The nanobody covers a face of a DUF2442 domain-containing protein from Bacteroidota that centres on a strand near the N-terminus and extends over neighbouring strands and loops. All structures and effects described here come from computation, and none from measurement.

Target sequence: MENIKRIWLTDEAVCIETKDGKTGKEYFTDYPSLKNATPGQREKYITSPFGIHWPDLDEDLSFGGFFRPKPEPTEIVKTFRKLHELNISAFARRLGISQPLMAAYLNGSKSPGEKRKKEIEKELHRIGQELIEISF

Starting nanobody: EVQLVESGGGLVQAGGSLRLSCAASGFTFSEYAMTWYRQAPGKEREWVAAIDSNGGTDYADSVKGRFTISRDNSKNTVYLQMNSLKPEDTAVYYCNVNIVTEDYISTNYWGQGTQVTVSS

The predicted pose of the binder on its target:
């Protein structure tokens, strides 16, 4: 498989570089266990010839998967990548949908319809309004 | 032995600038990405910026447009130019390199850090 030279984490992704200079990213949003994890939990990975493994999160990413062609991210996916504090499972509950369905929207295996897109947008706006109304 | 030594921190007024340096030894510097992290008291360490072996850069949203990472392979040194500093940039700044060995063991090496304090 790919000869891996280095691994690093950003606020949105785990990144790798091969010895021949190719870089790849896997976004935390694509994996609910990683999206919902703290930065400290994300740092607790181990490596093998096959990939990167988070035993405490029961998550594994193959090195080959970093370079597999992926569809262009939708605006919903781009938005959720930026919302570091948003828990995907909790958001799915607010919408009344399952976590696997929400994960499928965010990894691109299923596309939400126009009605569902508007529901997602409305719920994001509702969370924003709740934050604005906080007073201590 | 891999060693990273940060310098250039200090006290600065909001809106000011600082340039951090990280001198590296014990590995082939030019072949590895270098990364800056920071940690404020009572908070988790957060990623700030990275520069790859080809000079490609990436930044956290909170510092984009204000911070610039660069490297000088002839001096085995990575830099972080910090402009338009804000009180929320106050933290200990750490230089980091990750090295994956031929047997796929990943090790992170850290410097001791340099304190940056931005007063309002």
């Amino acid at each position: 498989m790919e000869n891996i030279k280095r691994i690093w984490l950003t606020d949105e992704a785990v990144c790798i570089e091969t010895k021949d200079g190719k870089t790849g990213k896997e976004y935390f949003t694509d994996y609910p266990s990683l999206k919902n994890a703290t930065p400290g939990q994300r740092e607790k990975y181990i490596t093998s010839p096959f990939g990167i493994h988070w035993p405490d999160l029961d998550e594994d990413l193959s090195f080959g998967g970093f370079f597999r062609p992926k569809p262009e991210p939708t605006e919903i996916v781009k938005t959720f990548r930026k919302l570091h504090e948003l828990n995907i499972s909790a958001f799915a509950r607010r919408l009344g949908i399952s976590q696997p369905l929400m994960a499928a929207y965010l990894n691109g295996s299923k596309s939400p319809g126009e009605k569902r897109k508007k529901e997602i947008e409305k719920e994001l706006h509702r969370i924003g309004q709740e934050l604005i109304e906080i007073s201590f | 032995e891999v060693q990273l030594v940060e310098s250039g921190g200090g006290l600065v007024q909001a809106g000011g600038s600082l340039r951090l340096s990280c001198a590296a030894s014990g590995f082939t510097f030019s072949e590895y990405a270098m990364t800056w992290y920071r940690q404020a008291p009572g908070k988790e360490r957060e990623w700030v910026a990275a520069i790859d072996s080809n000079g490609g850069t990436d930044y956290a949203d909170s510092v984009k447009g204000r911070f610039t990472i660069s490297r000088d392979n002839s001096k085995n040194t990575v830099y972080l130019q910090m402009n338009s500093l804000k009180p929320e940039d106050t933290a200990v700044y750490y230089c980091n390199v990750n090295i994956v060995t031929e047997d796929y063991i990943s090790t992170n090496y850290w410097g001791q850090g340099t304190q940056v304090t931005v007063s309002s």

Numbering is sequential along each chain. Initially, binder CDR1 and CDR3 meet the target strand around K5, R6 and I7, CDR2 reaches target W8, E17 and K25, and the framework contacts target L9, T10, D11 and E43. Every replacement is in the binder, and each candidate is built from and compared with the reference, the best design so far.

Introduce S53D, I99W and V100M and what you get is a predicted decline in binding. In the reference, binder V100 nestles against target I4 through I7 and pairs backbones with K5, while I99 only grazes K5. Binder S53 hydrogen-bonds to target E17, which might repel an aspartate. The candidate has no reliable pose, so its new contacts are unknown.

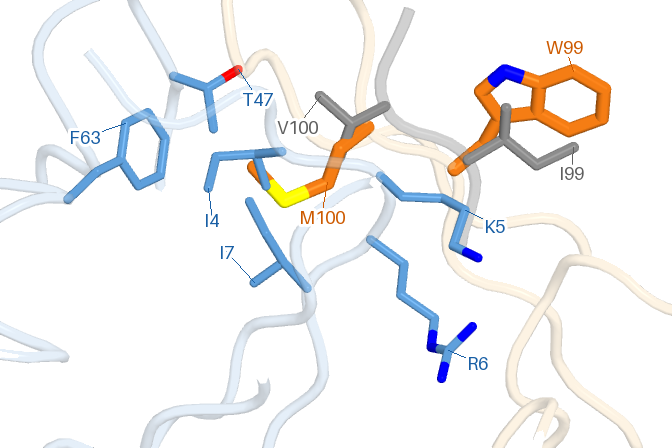
V100M and I99W overlaid on the reference pose near target I4 to I7, with old side chains gray, new ones orange and target residues blue. Throughout, dashed lines are the polar contacts of just the one model drawn; the text goes by what most predictions agree on, which may be fewer bonds.

The N98F/I99K candidate's affinity is estimated to be lower than that of the reference. Binder N98, in CDR3, rests on target I7 and hydrogen-bonds to its backbone. Phenylalanine cannot supply that bond, and the added lysine would lie near target K5, also positive. Either might matter, but the placement is too uncertain to tell.

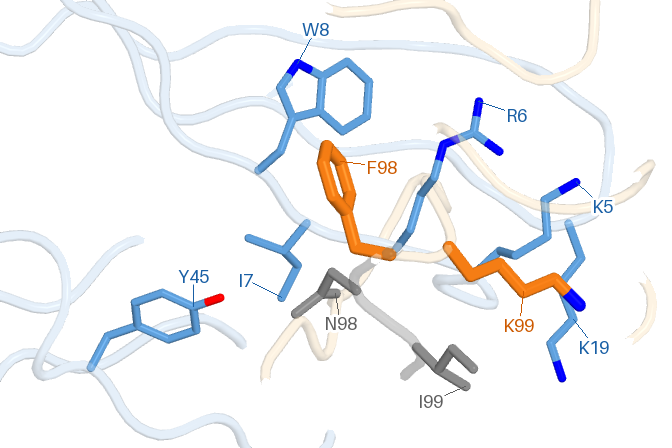
N98F and I99K on the reference pose, beside target K5, R6, I7 and Y45.

In this binder, S53G with Y104W reduces predicted binding. Glycine removes the hydroxyl that meets target E17. Binder Y104 lies against target S48, P49 and F63 and hydrogen-bonds to the E2 backbone, an arrangement the bulkier tryptophan may not reproduce. No trustworthy complex emerges to test this.

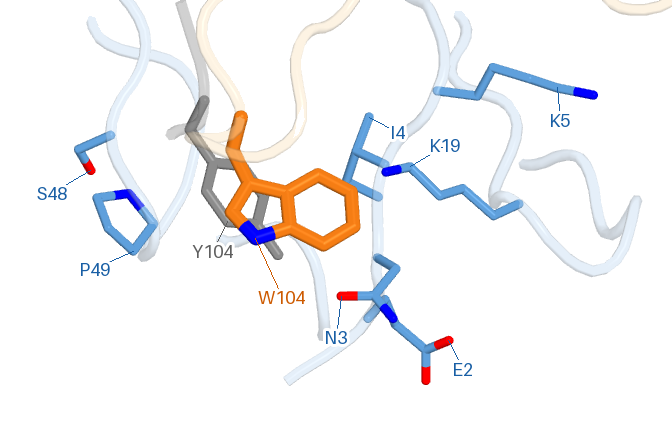
Y104W on the reference pose, among target E2, I4, S48 and P49.

In silico, Y32W, A33D and N108M together should lower affinity. Binder Y32 and A33, in CDR1, lean on target K5 and R6 respectively, while N108 hardly reaches target Y45. Both CDR1 replacements add bulk beside the strand, but without a dependable pose crowding remains a guess.

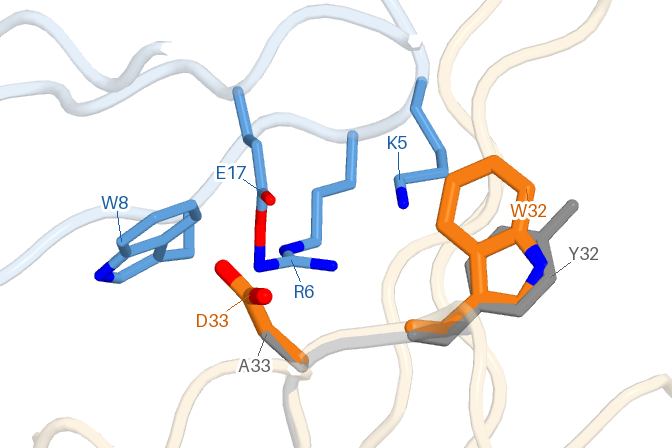
A33D and Y32W on the reference pose, facing target K5, R6 and W8.

N98L with V100I seems to diminish computed affinity. Leucine is close to asparagine in size but lacks the amide that bonds to the target I7 backbone, and isoleucine adds a carbon where valine already fits against the strand. The candidate cannot be placed with confidence, and the two effects cannot be separated.

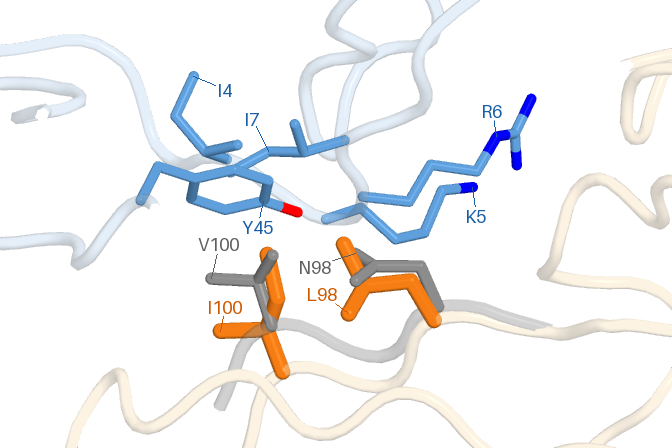
V100I and N98L on the reference pose, along target I4 to I7 and Y45.

Introduce M34D and D58E and what you get is a large predicted improvement in binding. Binder position 58, in CDR2, forms a salt bridge with target K25 both before and after, and the longer glutamate may reach it more comfortably. Position 34, in CDR1, has no lasting target contact as either residue. The contacts therefore do not explain the size of the gain. Both replacements enter the reference.

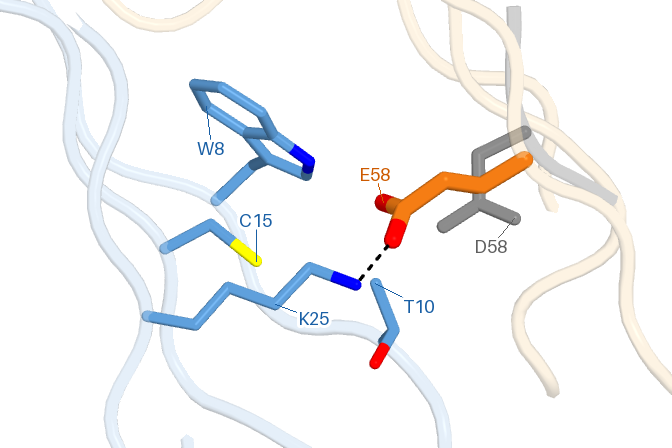
D58E with target W8, T10, C15 and K25.

The E31P/S53D/V100L candidate's affinity is estimated to be far lower than that of the reference. Proline constrains CDR1 where the binder backbone hydrogen-bonds to target K5. Aspartate again faces target E17, and leucine gives up the beta branching that suits valine to strand pairing. These are only possible causes, as no credible pose is obtained.

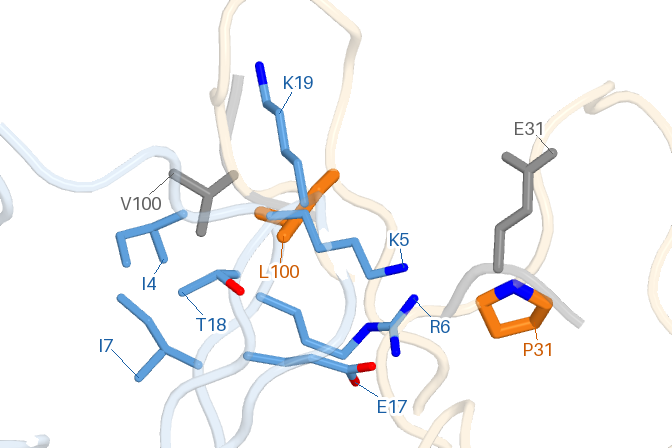
V100L and E31P on the reference pose, near target I4 to I7, E17 and K19.

In this binder, the combination A33G, D52T and N54G boosts predicted binding. Binder T52 keeps the aspartate's contact with target T23 and adds packing on W8, which suits a neutral side chain bearing a methyl group. G33 largely withdraws from target R6 and W8, and G54 gives up a hydrogen bond to the target G21 backbone, only brushing E17.

Meanwhile, the backbones of binder D34 and I51 gain hydrogen bonds to target R6, and binder A50 settles against W8. Removing the methyl at position 33 may make room for this arginine, although no replacement is isolated. All three are carried forward.

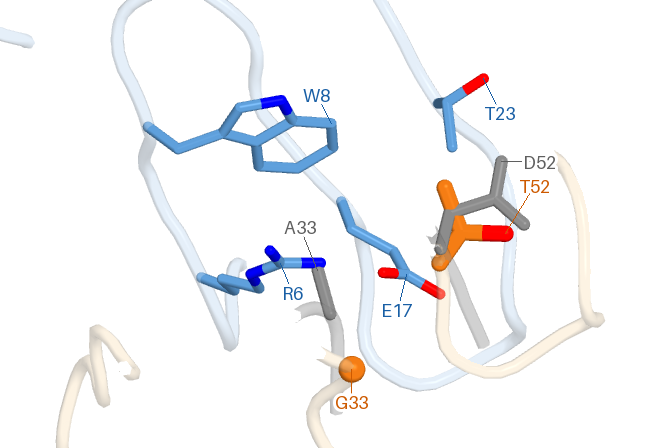
D52T and A33G with target R6, W8, E17 and T23.

In silico, D34M, T52F and N108T together should lower affinity sharply. Binder F52 still contacts target W8 and T23, and position 108 remains marginal to target Y45. However, the backbones at binder positions 34 and 51 lose their bonds to target R6, and binder S53 loses its bond to K5. The restored methionine or the large ring may disturb how CDR1 and CDR2 sit on the strand.

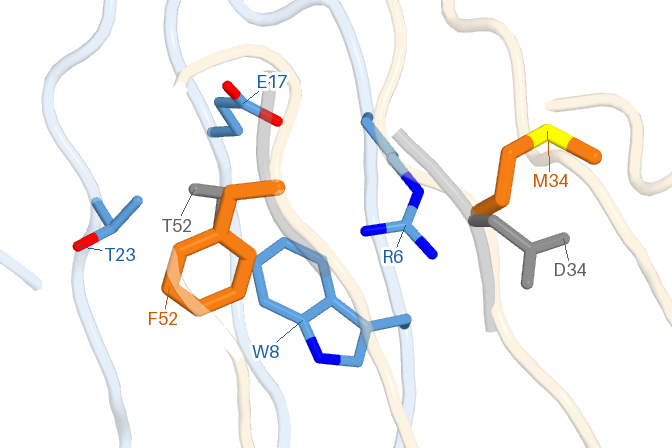
T52F and D34M with target R6, W8, E17 and T23.

T35S with S53N seems to diminish modelled affinity. Binder S35 preserves the threonine's hydrogen bond to target R6. N53 touches target E17 and keeps a backbone bond to it, but loses the serine's side-chain bonds to K5 and E17. Binder E102 also loses its salt bridge with target K19. New contacts, including binder E31 with K5, G33 with R6 and T52 with E17, apparently do not compensate.

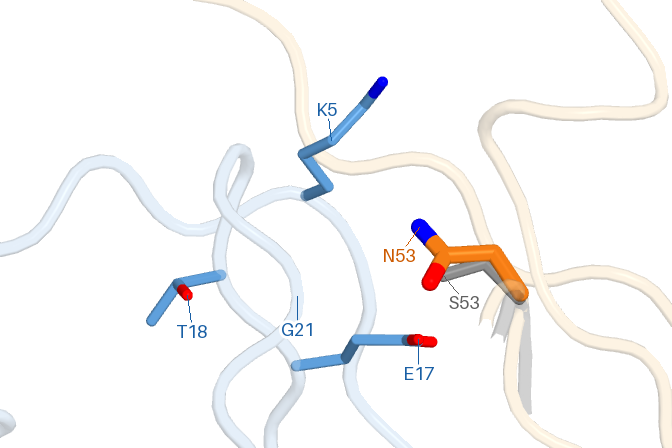
S53N with target K5, E17, T18 and G21.

Introduce Y32F, N98Q and Y104G and what you get is a steep predicted decline in binding. Binder G104 retains a backbone bond to target T47 but forfeits the packing on S48, P49 and F63 and the bond to E2. Q98 still contacts target I7 and Y45, yet no longer bonds to the I7 backbone. F32 stays on target K5 without the backbone bond to R6, and binder S106 loses its bond to Y45. The missing ring at 104 is a plausible contributor.

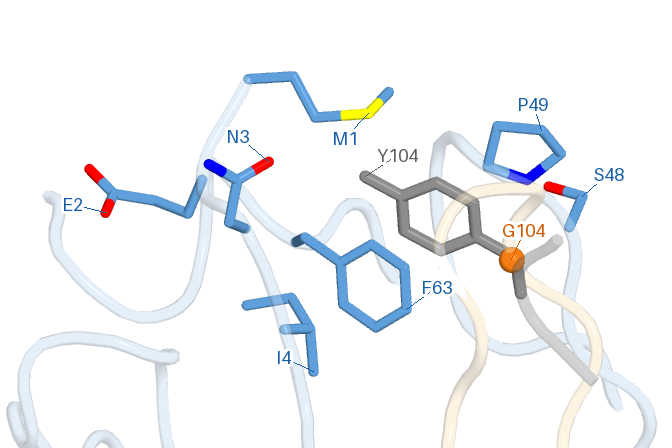
Y104G with target E2, I4, S48, P49 and F63.

The Y32E/T35M/S106H candidate's affinity is estimated to be far below that of the reference. It removes the binder ring lying on target K5 and the hydroxyls that bond to target R6 and, from CDR3, to Y45. Methionine and histidine also need more room than the residues they replace. The pose is unreliable, so the cause stays open.

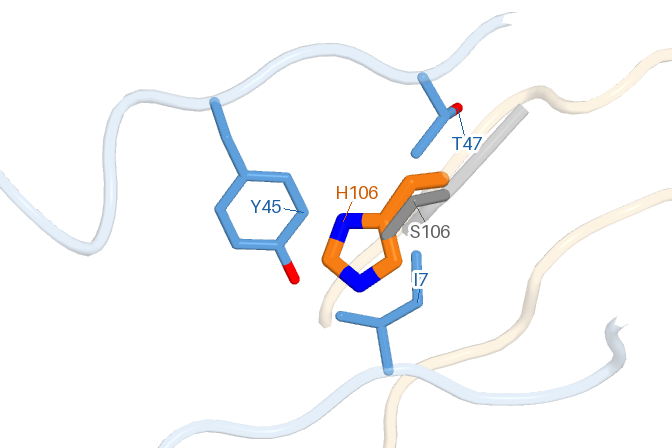
S106H on the reference pose, beside target I7, Y45 and T47.

In this binder, the set Y32F, E102G and S106N leaves predicted binding about the same. Binder F32 keeps the tyrosine's contacts with target K5 and R6, suggesting that the hydroxyl is dispensable. G102 abandons the salt bridge with target K19, while N106 trades the bond to Y45 for closer engagement of T47. Binder N98 now bonds to the target I7 backbone through its own backbone, and V97 meets R6. Gains and losses may cancel, and the reference is unchanged.

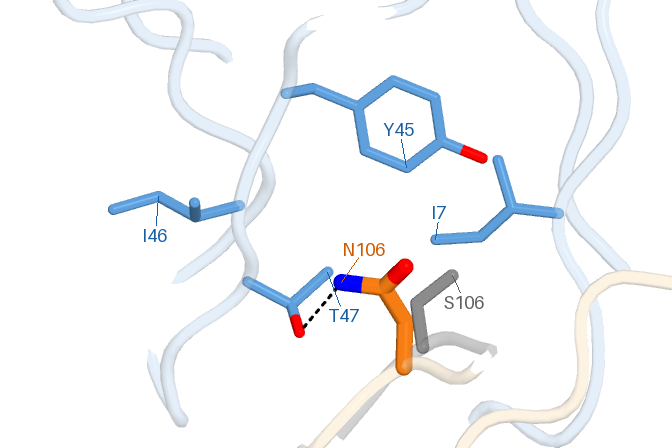
S106N with target I7, Y45, I46 and T47.

In silico, G33A with V100I should lower affinity. Binder I100 makes the same contacts as valine along the target strand. A33 presses on target R6 again and the binder E31 backbone gains a bond to it, but binder D34, T35 and I51 all lose theirs. This fits the idea that even a methyl at 33 obstructs the arginine, though isoleucine may share responsibility.

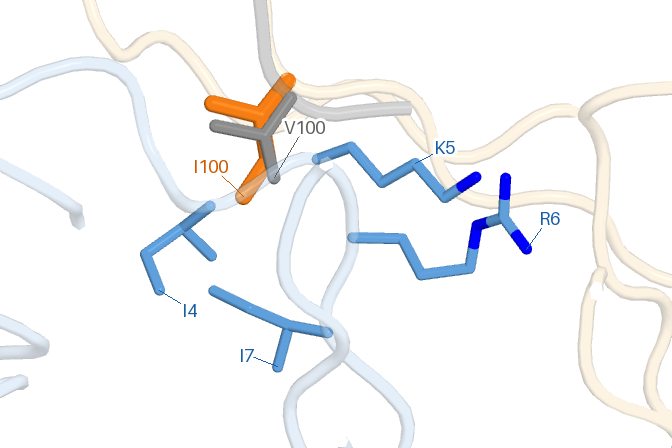
V100I against target I4, K5, R6 and I7.

The combination S53R, V100A and Y104D seems to diminish computed affinity greatly. Arginine could pair with target E17, but it is much longer than serine and would also lie near target K5. Alanine offers the strand less surface, and aspartate puts a charge where a ring meets target P49 and F63. With no convincing pose, these remain inferences.

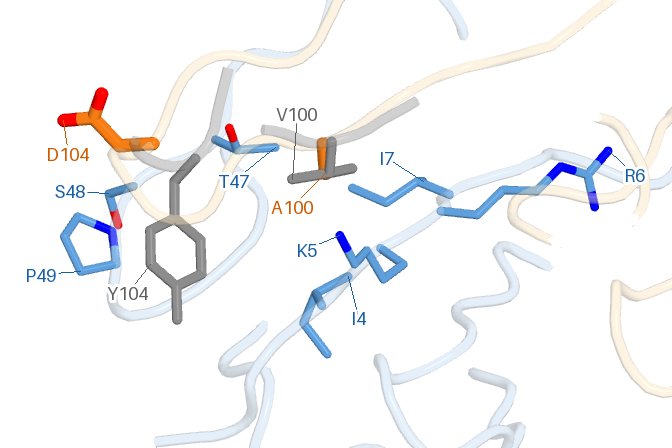
Y104D and V100A on the reference pose, near target I4 to I7, T47, S48 and P49.

The best design overall carries A33G, M34D, D52T, N54G and D58E. It is predicted to bind far better than the starting nanobody, with moderate confidence in the modelled interface.

Final sequence: EVQLVESGGGLVQAGGSLRLSCAASGFTFSEYGDTWYRQAPGKEREWVAAITSGGGTEYADSVKGRFTISRDNSKNTVYLQMNSLKPEDTAVYYCNVNIVTEDYISTNYWGQGTQVTVSS

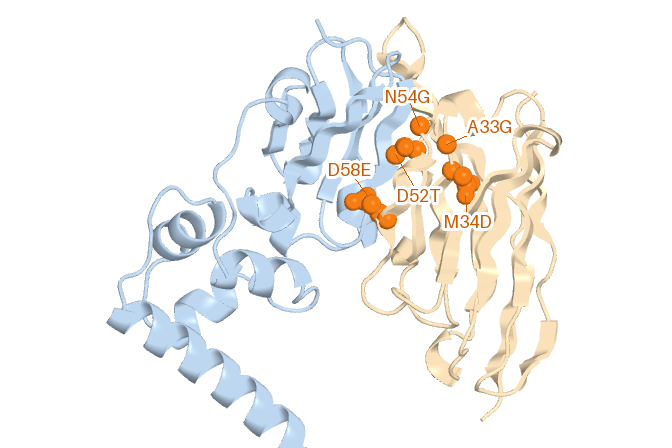
The final complex, with the target pale blue, the binder pale orange and side chains that differ from the start shown as orange spheres.

The predictions favor a binder that follows the target's I4 to I7 strand closely and leaves room for R6. In CDR1, this means an aromatic ring at 32, glycine at 33, aspartate at 34 and a small hydroxyl side chain at 35. In CDR2, they favor threonine at 52 against target W8, serine at 53 between K5 and E17, glycine at 54 and glutamate at 58 opposite K25. In CDR3, they favor asparagine at 98 for the target I7 backbone, valine at 100 on the strand and tyrosine at 104 against P49 and F63. Positions 102 and 106 appear more flexible.

The changes to avoid are added bulk around target R6 and replacements at binder 53, 98, 100 or 104, since every candidate altering one of those four positions is predicted to bind less well. Because the replacements come in groups, these preferences are firmer for the combinations than for any single residue.